Side-chain replacements in an antibody Fv against ribosomal protein uL30

The target was bacterial large ribosomal subunit protein uL30: MAETPASLRITLVRSPIGNTERQKATARALGLRRLNQVVDQPDNPAVRGMIFRIQHLLRVESATEGRDQGPSTKGKRDEHA

The starting Fv, numbered sequentially along each chain, was: VH: QVQLQESGPGLVKPSETLSLTCTVSGFSTSLYYYHWVRQAPGKGLEWLGVIDIAGNTEYNTPFTSRLTISVDTSKNQFSLKLSSVTAADTAVYYCARSFNNAIEHWGQGTLVTVSS VL: EIVLTQSPDFQSVTPKEKVTITCRASQSIGNDLHWYQQKPDQSPKLLIKHANELLSGIPSRFSGSGSGTDFTLTINSLEAEDAATYYCQQILSLLPTFGQGTKLEIK

Computed backbone of the complex, before any changes:
């Protein structure tokens, strides 16, 4: 059973091509290797620091245990019907 | 619902430091970023910098030598210091909060005039 | 730095008309383009995020479209309360920038 109190759901929404090698390494450290890939990471200062440095490549959502963790589309309310 | 409110002196003398504080009434552990944006009278919006609750910062390039943004999570506040001000720094200063690159909540703004 | 250029700078408009405002990015920003409305002496208000996601509580006469470098904010059947300055904004380069603004006035 995962004991992480909260997790962050991170999507790579823009290619790291054209970014610095440090930024590319940060994306890899988050587990992001392909465009549109989604990963779950623990919500802690190290992960938040990595997200901060490449926030321009990412879309981030809170994920909580026991809830639907499928892809989330921001928009109108009828999306979850 | 989050509210943000700017506070600080409305008048600053040239060459001195402009200092503002933003108080956040709904400070959250969610992944939010906190921004300073300003608007000179009759002009458009100019982004100054961003901070998260861990203290990570990024500054707009022209301001990197003069601007410091800091956070005090025990007071639910983040702050702006802009040194060596001139009349060109006269503006309404907004604090704001973003999520996923969109700035969803804005403070009411505070006018700071740089004048002798 | 990504420059956002809006057109037009100013437009005098008649109520009930369709109004289109454009924003052009100096390089591709995907769909990371957001639209704000600012009325005189007020703070900016987010209308549309990520090019086409209308925020809750914003009238459906507002819509956004586009991707890459060319984006459009549309107001179908303008109302008098829509007189304001509109800004586009992006954050894809770690350096957020705003367009220069488009002021709409009612004839």
């Amino acid at each position: 059973m995962a004991e992480t109190p909260a997790s962050l759901r991170i999507t790579l929404v823009r290619s790291p091509i054209g970014n610095t090698e440090r930024q590319k390494a940060t994306a890899r450290a988050l587990g992001l290797r392909r465009l549109n890939q989604v990963v779950d990471q623990p919500d802690n200062p190290a992960v938040r620091g990595m997200i901060f440095r490449i926030q321009h490549l990412l879309r981030v959502e809170s994920a909580t245990e026991g809830r639907d963790q499928g892809p989330s589309t921001k928009g109108k309310r009828d999306e979850h019907a | 619902q989050v509210q943000l409110q700017e506070s600080g002196p409305g008048l600053v003398k040239p060459s001195e430091t402009l200092s503002l504080t933003c108080t956040v009434s709904g400070f959250s552990t969610s992944l939010y970023y906190y921004h300073w944006v300003r608007q000179a009278p009759g002009k458009g919006l100019e982004w100054l910098g961003v901070i998260d609750i861990a203290g990570n910062t990024e500054y707009n390039t022209p301001f990197t030598s003069r601007l410091t943004i800091s956070v005090d999570t025990s007071k639910n506040q983040f702050s702006l210091k802009l040194s060596s001000v001139t009349a060109a720094d006269t503006a309404v200063y907004y604090c704001a909060r973003s999520f996923n690159n969109a700035i969803e909540h804005w403070g009411q703004g505070t006018l700071v005039t740089v004048s002798s | 730095e990504i420059v956002l250029t809006q057109s037009p700078d100013f437009q005098s408009v008649t109520p009930k008309e369709k109004v289109t405002i454009t924003c052009r990015a100096s390089q591709s920003i995907g769909n990371d383009l957001h639209w704000y409305q600012q009325k005189p002496d007020q703070s900016p208000k987010l209308l549309i995020k990520h090019a086409n996601e209308l925020l809750s509580g914003i009238p459906s006469r507002f819509s956004g479209s586009g991707s890459g470098t060319d984006f459009t904010l549309t107001i179908n059947s303008l109302e008098a309360e829509d007189a304001a300055t509109y800004y586009c904004q992006q954050i894809l380069s770690l350096l957020p920038t705003f367009g220069q603004g488009t002021k709409l006035e009612i004839k």

Every structure and binding outcome described here was predicted by computation rather than measured.

Round 1 changed VH tyrosine 33 to tryptophan, which was predicted to be detrimental to binding compared with the starting design, the first reference. Tyr33 lay against target Phe52 and Gln55. The larger indole kept both contacts and also reached Ile51, so the contacts alone did not explain the setback.

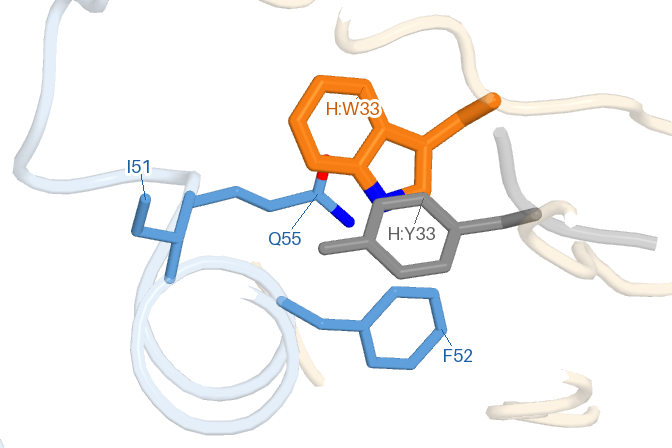
VH tyrosine 33 (gray) to tryptophan (orange), with target Ile51, Phe52 and Gln55 (blue). These views use one predicted model apiece and draw its polar contacts as dashes; only those that persist from model to model count as bonds in the text.

In round 2, VH valine 50 to tryptophan together with VH asparagine 100 to serine seemed highly unfavorable to modelled binding. Val50 had touched target Phe52, while Asn100 had rested against target Arg59 and hydrogen-bonded to the backbone of Val60. The variant could not be placed reliably on the target, and this round could not separate the two effects.

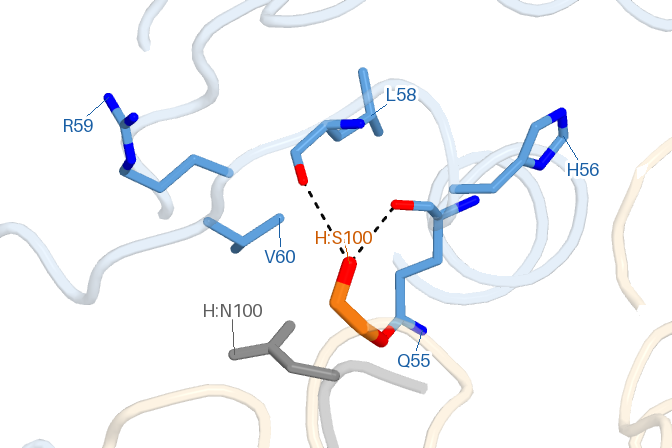
VH asparagine 100 to serine, with target Gln55, His56, Arg59 and Val60.

Round 3, VH asparagine 100 to isoleucine, was predicted to strongly disfavor complex formation. No dependable binding geometry emerged. Isoleucine is close to asparagine in size, but its hydrocarbon side chain cannot hydrogen-bond to the backbone of target Val60, a plausible cause of the loss.

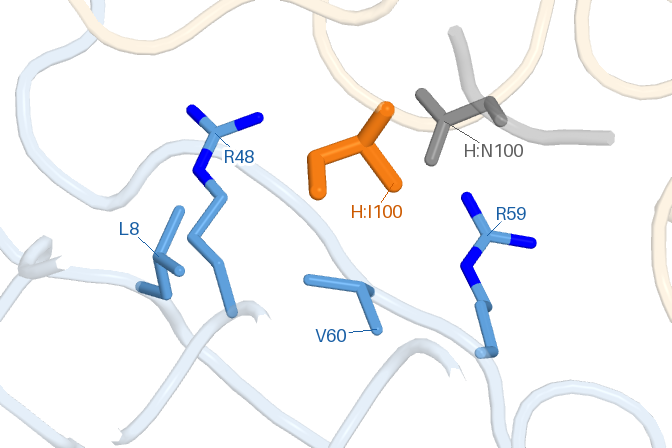
VH asparagine 100 to isoleucine, with target Leu8, Arg48, Arg59 and Val60.

In round 4, VH asparagine 100 to phenylalanine made the computed interaction much weaker than that of the reference. An aromatic ring could in principle stack on target Arg59, but the model settled on no clear arrangement. Like isoleucine, phenylalanine lacked a polar group to offer the target backbone.

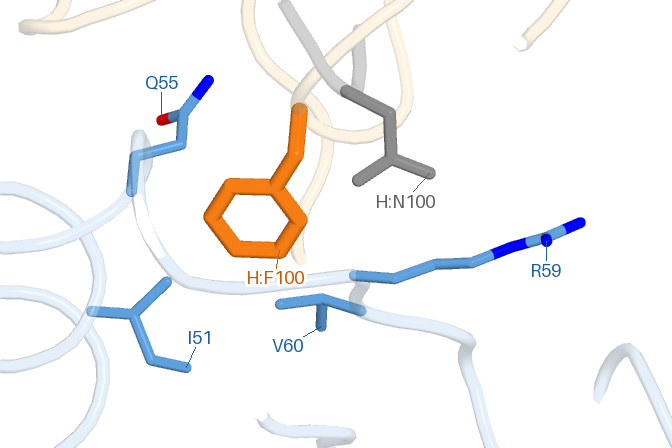
VH asparagine 100 to phenylalanine, with target Ile51, Gln55, Arg59 and Val60.

Round 5 combined VH valine 50 to phenylalanine with VH aspartate 52 to tyrosine, and as far as predicted binding went, the pair was very detrimental. Both original CDR-H2 residues sat against target Phe52, whereas the variant had no trustworthy placement. Two new rings may have crowded that target side chain, though neither was tested alone.

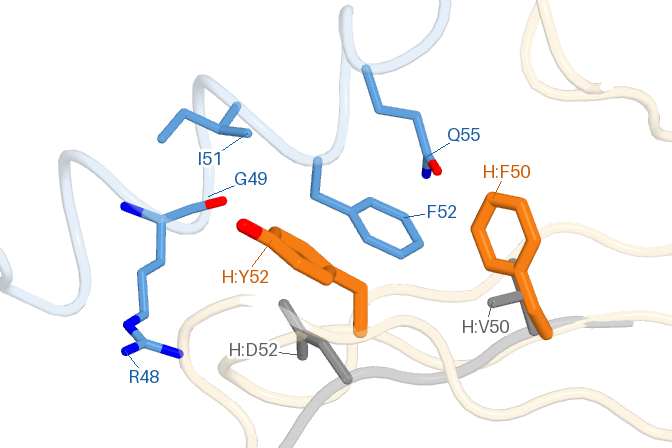
VH valine 50 to phenylalanine and aspartate 52 to tyrosine, overlaid on the reference pose, with target Arg48, Phe52 and Gln55.

Placed in the reference in round 6, VH leucine 31 to lysine appeared unfavorable to predicted binding. Leu31, in CDR-H1, had nestled among target Arg48, Ile51 and Val60. The lysine's contacts were uncertain, but a positive charge probably suited neither the two nonpolar residues nor the arginine.

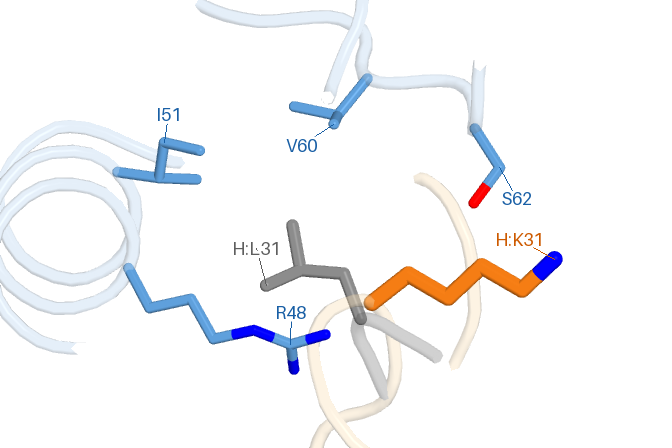
VH leucine 31 to lysine, overlaid on the reference pose, with target Arg48, Ile51 and Val60.

Round 7 paired VH asparagine 100 to phenylalanine with VL leucine 92 to glutamine, which in the prediction heavily disfavored complex formation. Leu92 had contacted target Arg14 and His56, and no reliable structure showed what glutamine did there. Since the phenylalanine had been very damaging alone, the result said little about the VL replacement.

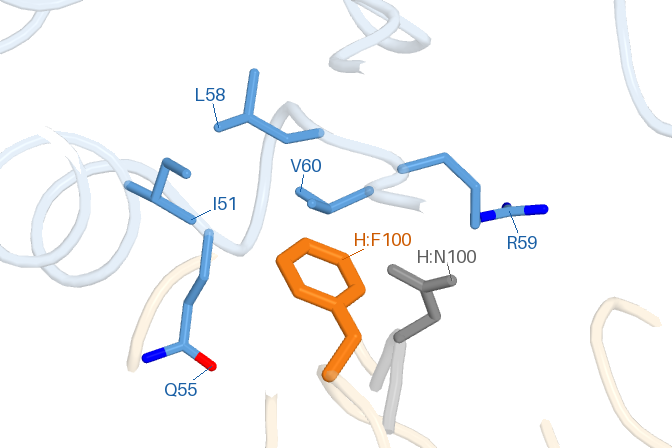
VH asparagine 100 to phenylalanine, overlaid on the reference pose, with target Leu58, Arg59 and Val60.

In round 8, VH leucine 31 to tyrosine made the modelled interaction weaker. Tyrosine kept the contacts with target Arg48, Ile51 and Val60, added Leu8, and formed hydrogen bonds to Asp43 and to both the side chain and backbone of Arg48. However, the Fv shifted on the target, and accommodating the larger, more polar residue may have cost more than the new contacts returned.

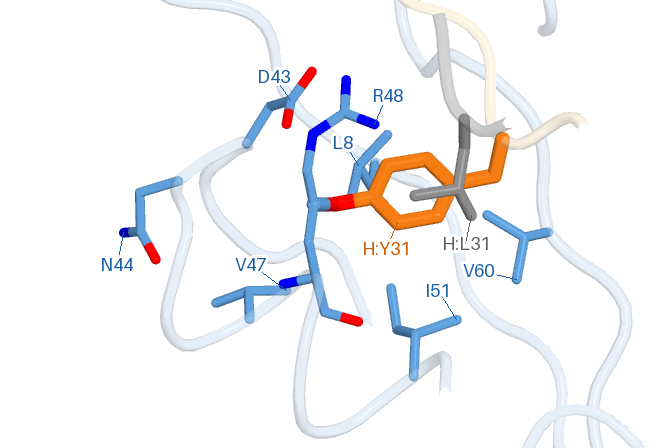
VH leucine 31 to tyrosine, with target Leu8, Asp43, Arg48, Ile51 and Val60.

Round 9 tested VH asparagine 100 to serine alone, and it was severely detrimental to predicted binding. The complex was again poorly defined, so this replacement could have accounted for round 2 by itself. Serine is polar but shorter than asparagine, which suggested that bonding to the backbone of target Val60 required the amide's reach and geometry.

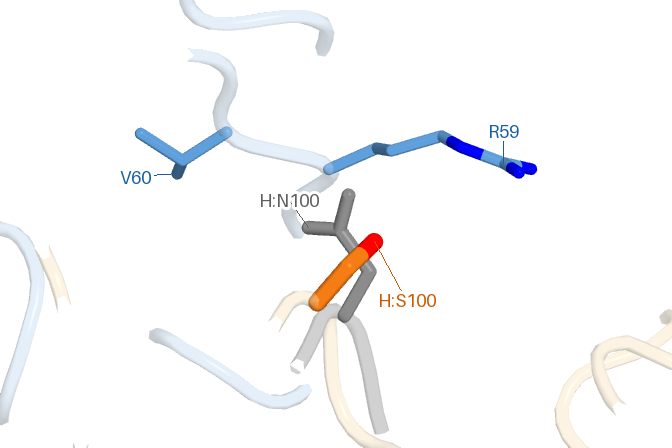
VH asparagine 100 to serine, with target Arg59 and Val60.

In round 10, VL leucine 92 to asparagine seemed favorable to computed binding, and the variant became the reference. Leucine, in CDR-L3, had pressed against target Arg14 and His56. Asparagine only grazed them, while VL Ile29 gained a contact with Arg14. A polar residue may have suited these polar neighbors better, or left room for CDR-L1 to approach the arginine.

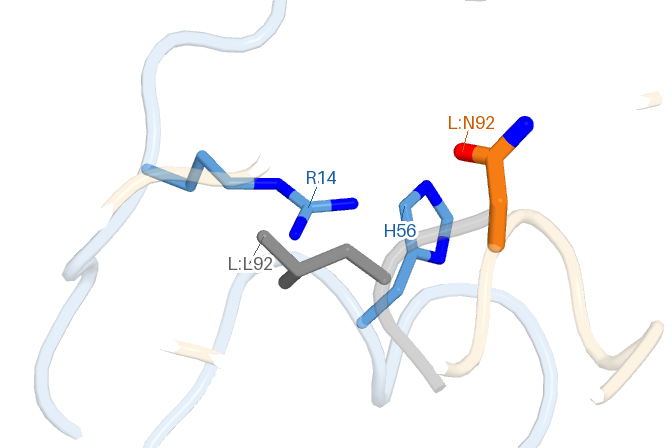
VL leucine 92 to asparagine, with target Arg14 and His56.

Round 11 tried VH asparagine 100 to isoleucine in the new reference, where it was expected to greatly disfavor complex formation. Asn100 now lay against both target Arg59 and Val60 and retained its backbone hydrogen bond. With isoleucine no convincing complex formed, suggesting that the VL change had not relaxed the need for that bond.

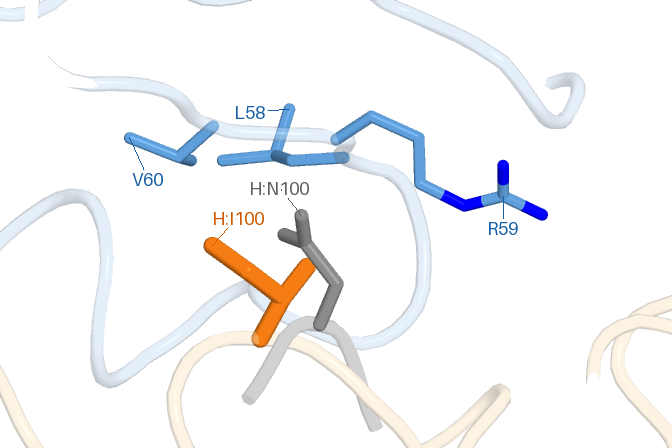
VH asparagine 100 to isoleucine, overlaid on the reference pose, with target Leu58, Arg59 and Val60.

In round 12, VH serine 30 to glutamine made the predicted interaction neither clearly stronger nor weaker, and it was not kept. Serine had only brushed target Arg48. The longer glutamine hydrogen-bonded to target Ser62 and touched Glu65, but VH Leu31 lost its contact with target Ile51, so gain and loss may have cancelled.

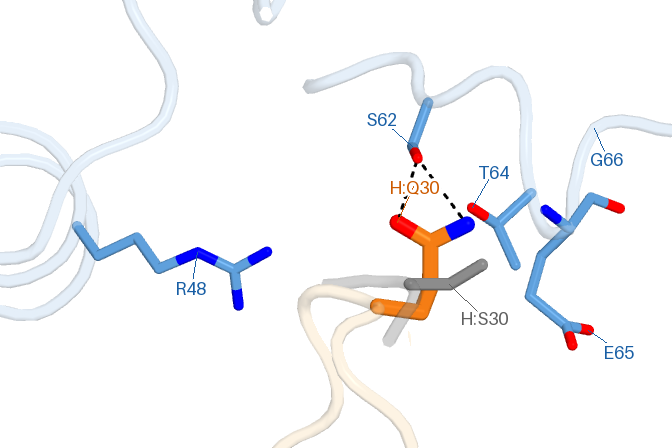
VH serine 30 to glutamine, with target Arg48, Ser62 and Glu65.

Round 13 returned to VH asparagine 100 to phenylalanine, which was highly detrimental to modelled binding. The asparagine's contacts with target Arg59 and Val60 gave way to an uncertain placement. As before, nonpolar bulk apparently could not stand in for the hydrogen bond.

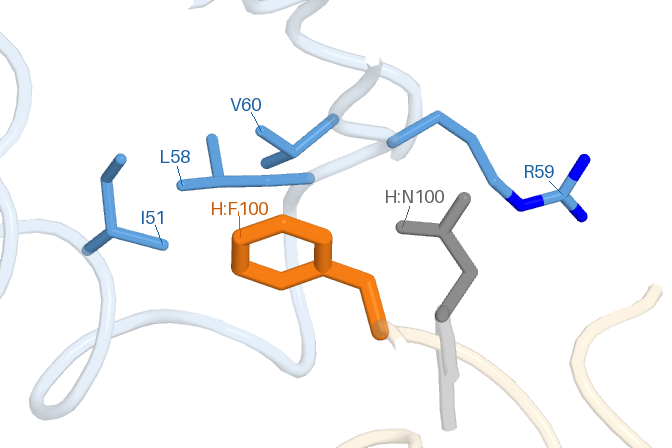
VH asparagine 100 to phenylalanine, overlaid on the reference pose, with target Ile51, Arg59 and Val60.

In round 14, VH aspartate 52 to phenylalanine with VL asparagine 92 to histidine appeared very unfavorable to predicted binding. Asp52 had flanked target Phe52, and Asn92 had lightly touched target Arg14 and His56. Neither new side chain could be located with confidence. The result echoed round 5, which also put a ring at VH position 52, although the histidine might have contributed.

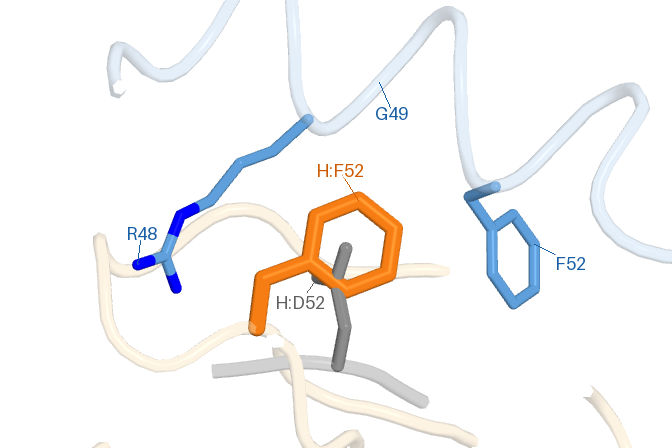
VH aspartate 52 to phenylalanine, with target Arg48, Gly49 and Phe52.

Round 15 joined VH alanine 54 to aspartate with VL glycine 30 to serine, a pair predicted to favor complex formation, and both entered the reference. Neither original residue had engaged the target consistently. Asp54 met target Pro45 and formed a salt bridge with Arg48, while the new serine lay against target Arg14.

The Fv also shifted. VH Ser30 gained a hydrogen bond to target Asp43 and a contact with Arg48, VH Thr29 lost its backbone hydrogen bond to that arginine, and VH Leu31 exchanged target Arg48 and Ile51 for Glu61. Charge pairing was an appealing explanation, but the gain could not be assigned to either replacement alone.

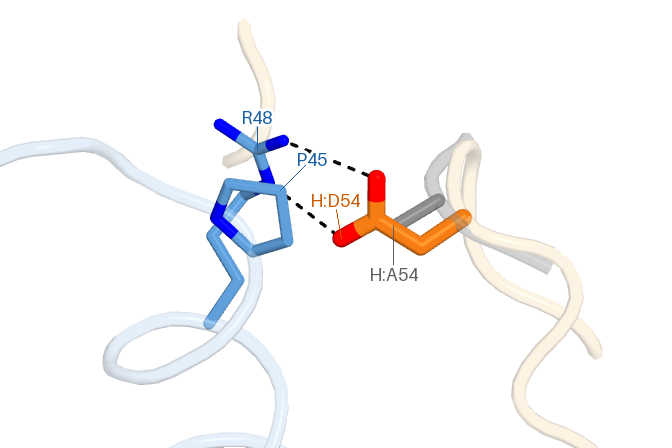
VH alanine 54 to aspartate, with target Pro45 and Arg48.

In round 16, VH phenylalanine 99 to glutamine left the computed interaction about as strong as in the reference, which stayed unchanged. Phe99 had only skimmed target Val60, and glutamine found no lasting partner, consistent with a peripheral position. VL Ser30 lost its contact with target Arg14 at no evident cost.

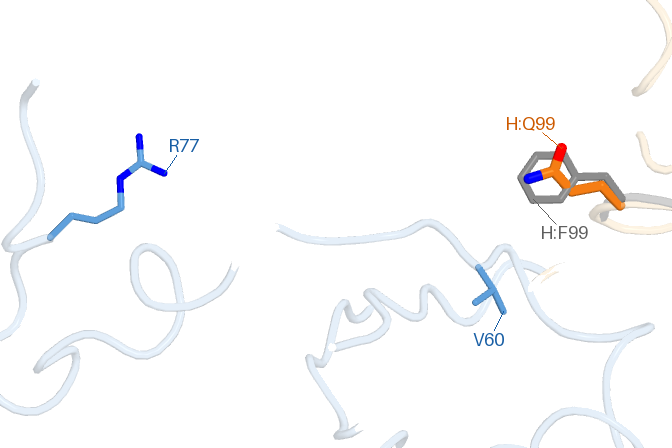
VH phenylalanine 99 to glutamine, with target Val60 and Arg77.

Round 17 changed VL isoleucine 91 to valine, which was beneficial to predicted binding and was carried forward. The backbone of Ile91 had hydrogen-bonded to target Arg14, whereas valine made only glancing contact with target His56. As the Fv moved, VL Asn31 gained a hydrogen bond to Arg14, and VL Leu94 traded target Phe52 for His56. VL Ser93 lost hydrogen bonds to target Gln23 and His56. Trimming one carbon may have let the loops settle better, but these mixed changes gave no clear explanation.

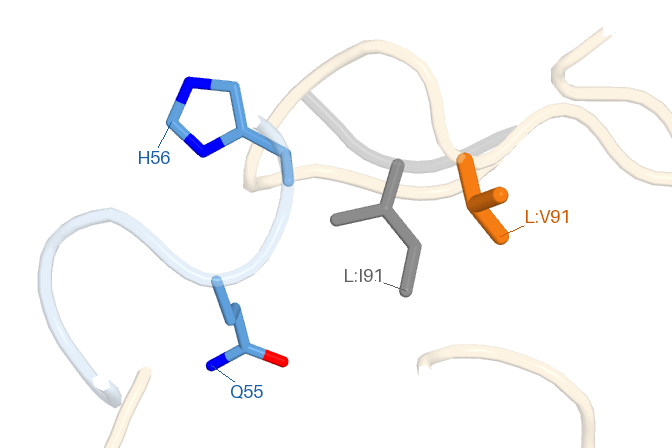
VL isoleucine 91 to valine, with target Gln55 and His56.

In round 18, VH leucine 31 to aspartate seemed unfavorable to modelled binding and was not adopted. Leucine's packing against target Val60, Glu61 and Ser62 gave way to a hydrogen bond with the Ser62 backbone, and a shift brought VH Tyr32 and Phe99 against target Arg67. Losing nonpolar contact and placing a negative charge near Glu61 probably outweighed those additions.

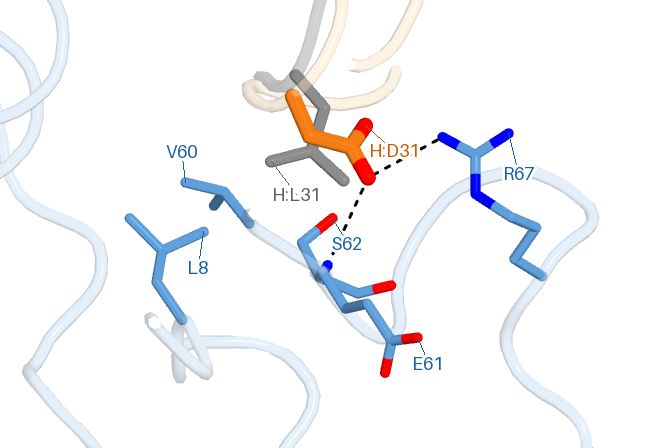
VH leucine 31 to aspartate, with target Val60, Glu61, Ser62 and Arg67.

The best design overall came from round 17 and was predicted to bind far better than the start, with a confidently modelled interface. It carried VH alanine 54 to aspartate, VL glycine 30 to serine, VL isoleucine 91 to valine and VL leucine 92 to asparagine.

Its sequence was: VH: QVQLQESGPGLVKPSETLSLTCTVSGFSTSLYYYHWVRQAPGKGLEWLGVIDIDGNTEYNTPFTSRLTISVDTSKNQFSLKLSSVTAADTAVYYCARSFNNAIEHWGQGTLVTVSS VL: EIVLTQSPDFQSVTPKEKVTITCRASQSISNDLHWYQQKPDQSPKLLIKHANELLSGIPSRFSGSGSGTDFTLTINSLEAEDAATYYCQQVNSLLPTFGQGTKLEIK

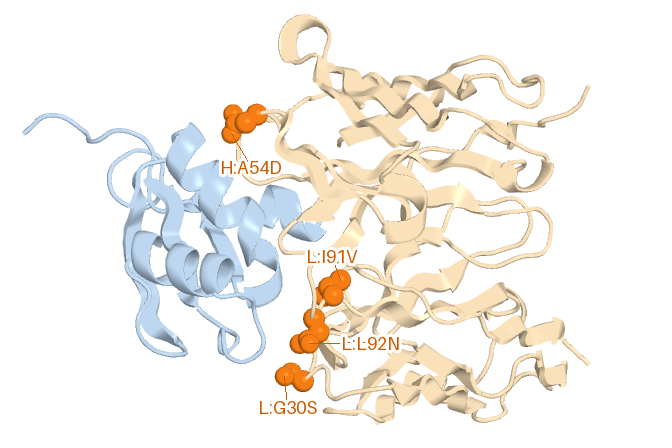
The final complex, with the target in pale blue, the Fv in pale orange and side chains that differ from the start as orange spheres.

The predictions most clearly favored asparagine at VH position 100, where it bonded to the backbone of target Val60. They also preferred a medium-sized nonpolar leucine at VH position 31, beside the same target strand. Target Phe52, on a helix, was surrounded by VH Tyr33, Val50, Asp52, Asn56 and Glu58, while VL Leu94 covered target Arg53, Gln55 and His56.

The favored design gave the target's arginines acidic or polar partners: VH Asp54 for Arg48, VL Ser30, Asn31 and Asp32 for Arg14, and VL His50 for Arg59. In CDR-L3, the predictions preferred the smaller valine at position 91 and polar asparagine at 92. They argued against serine, isoleucine or phenylalanine at VH 100, charged residues or tyrosine at VH 31, and tryptophan at VH 33. Aromatic rings at VH 50 and 52 also looked best avoided, although they were tested only alongside other replacements.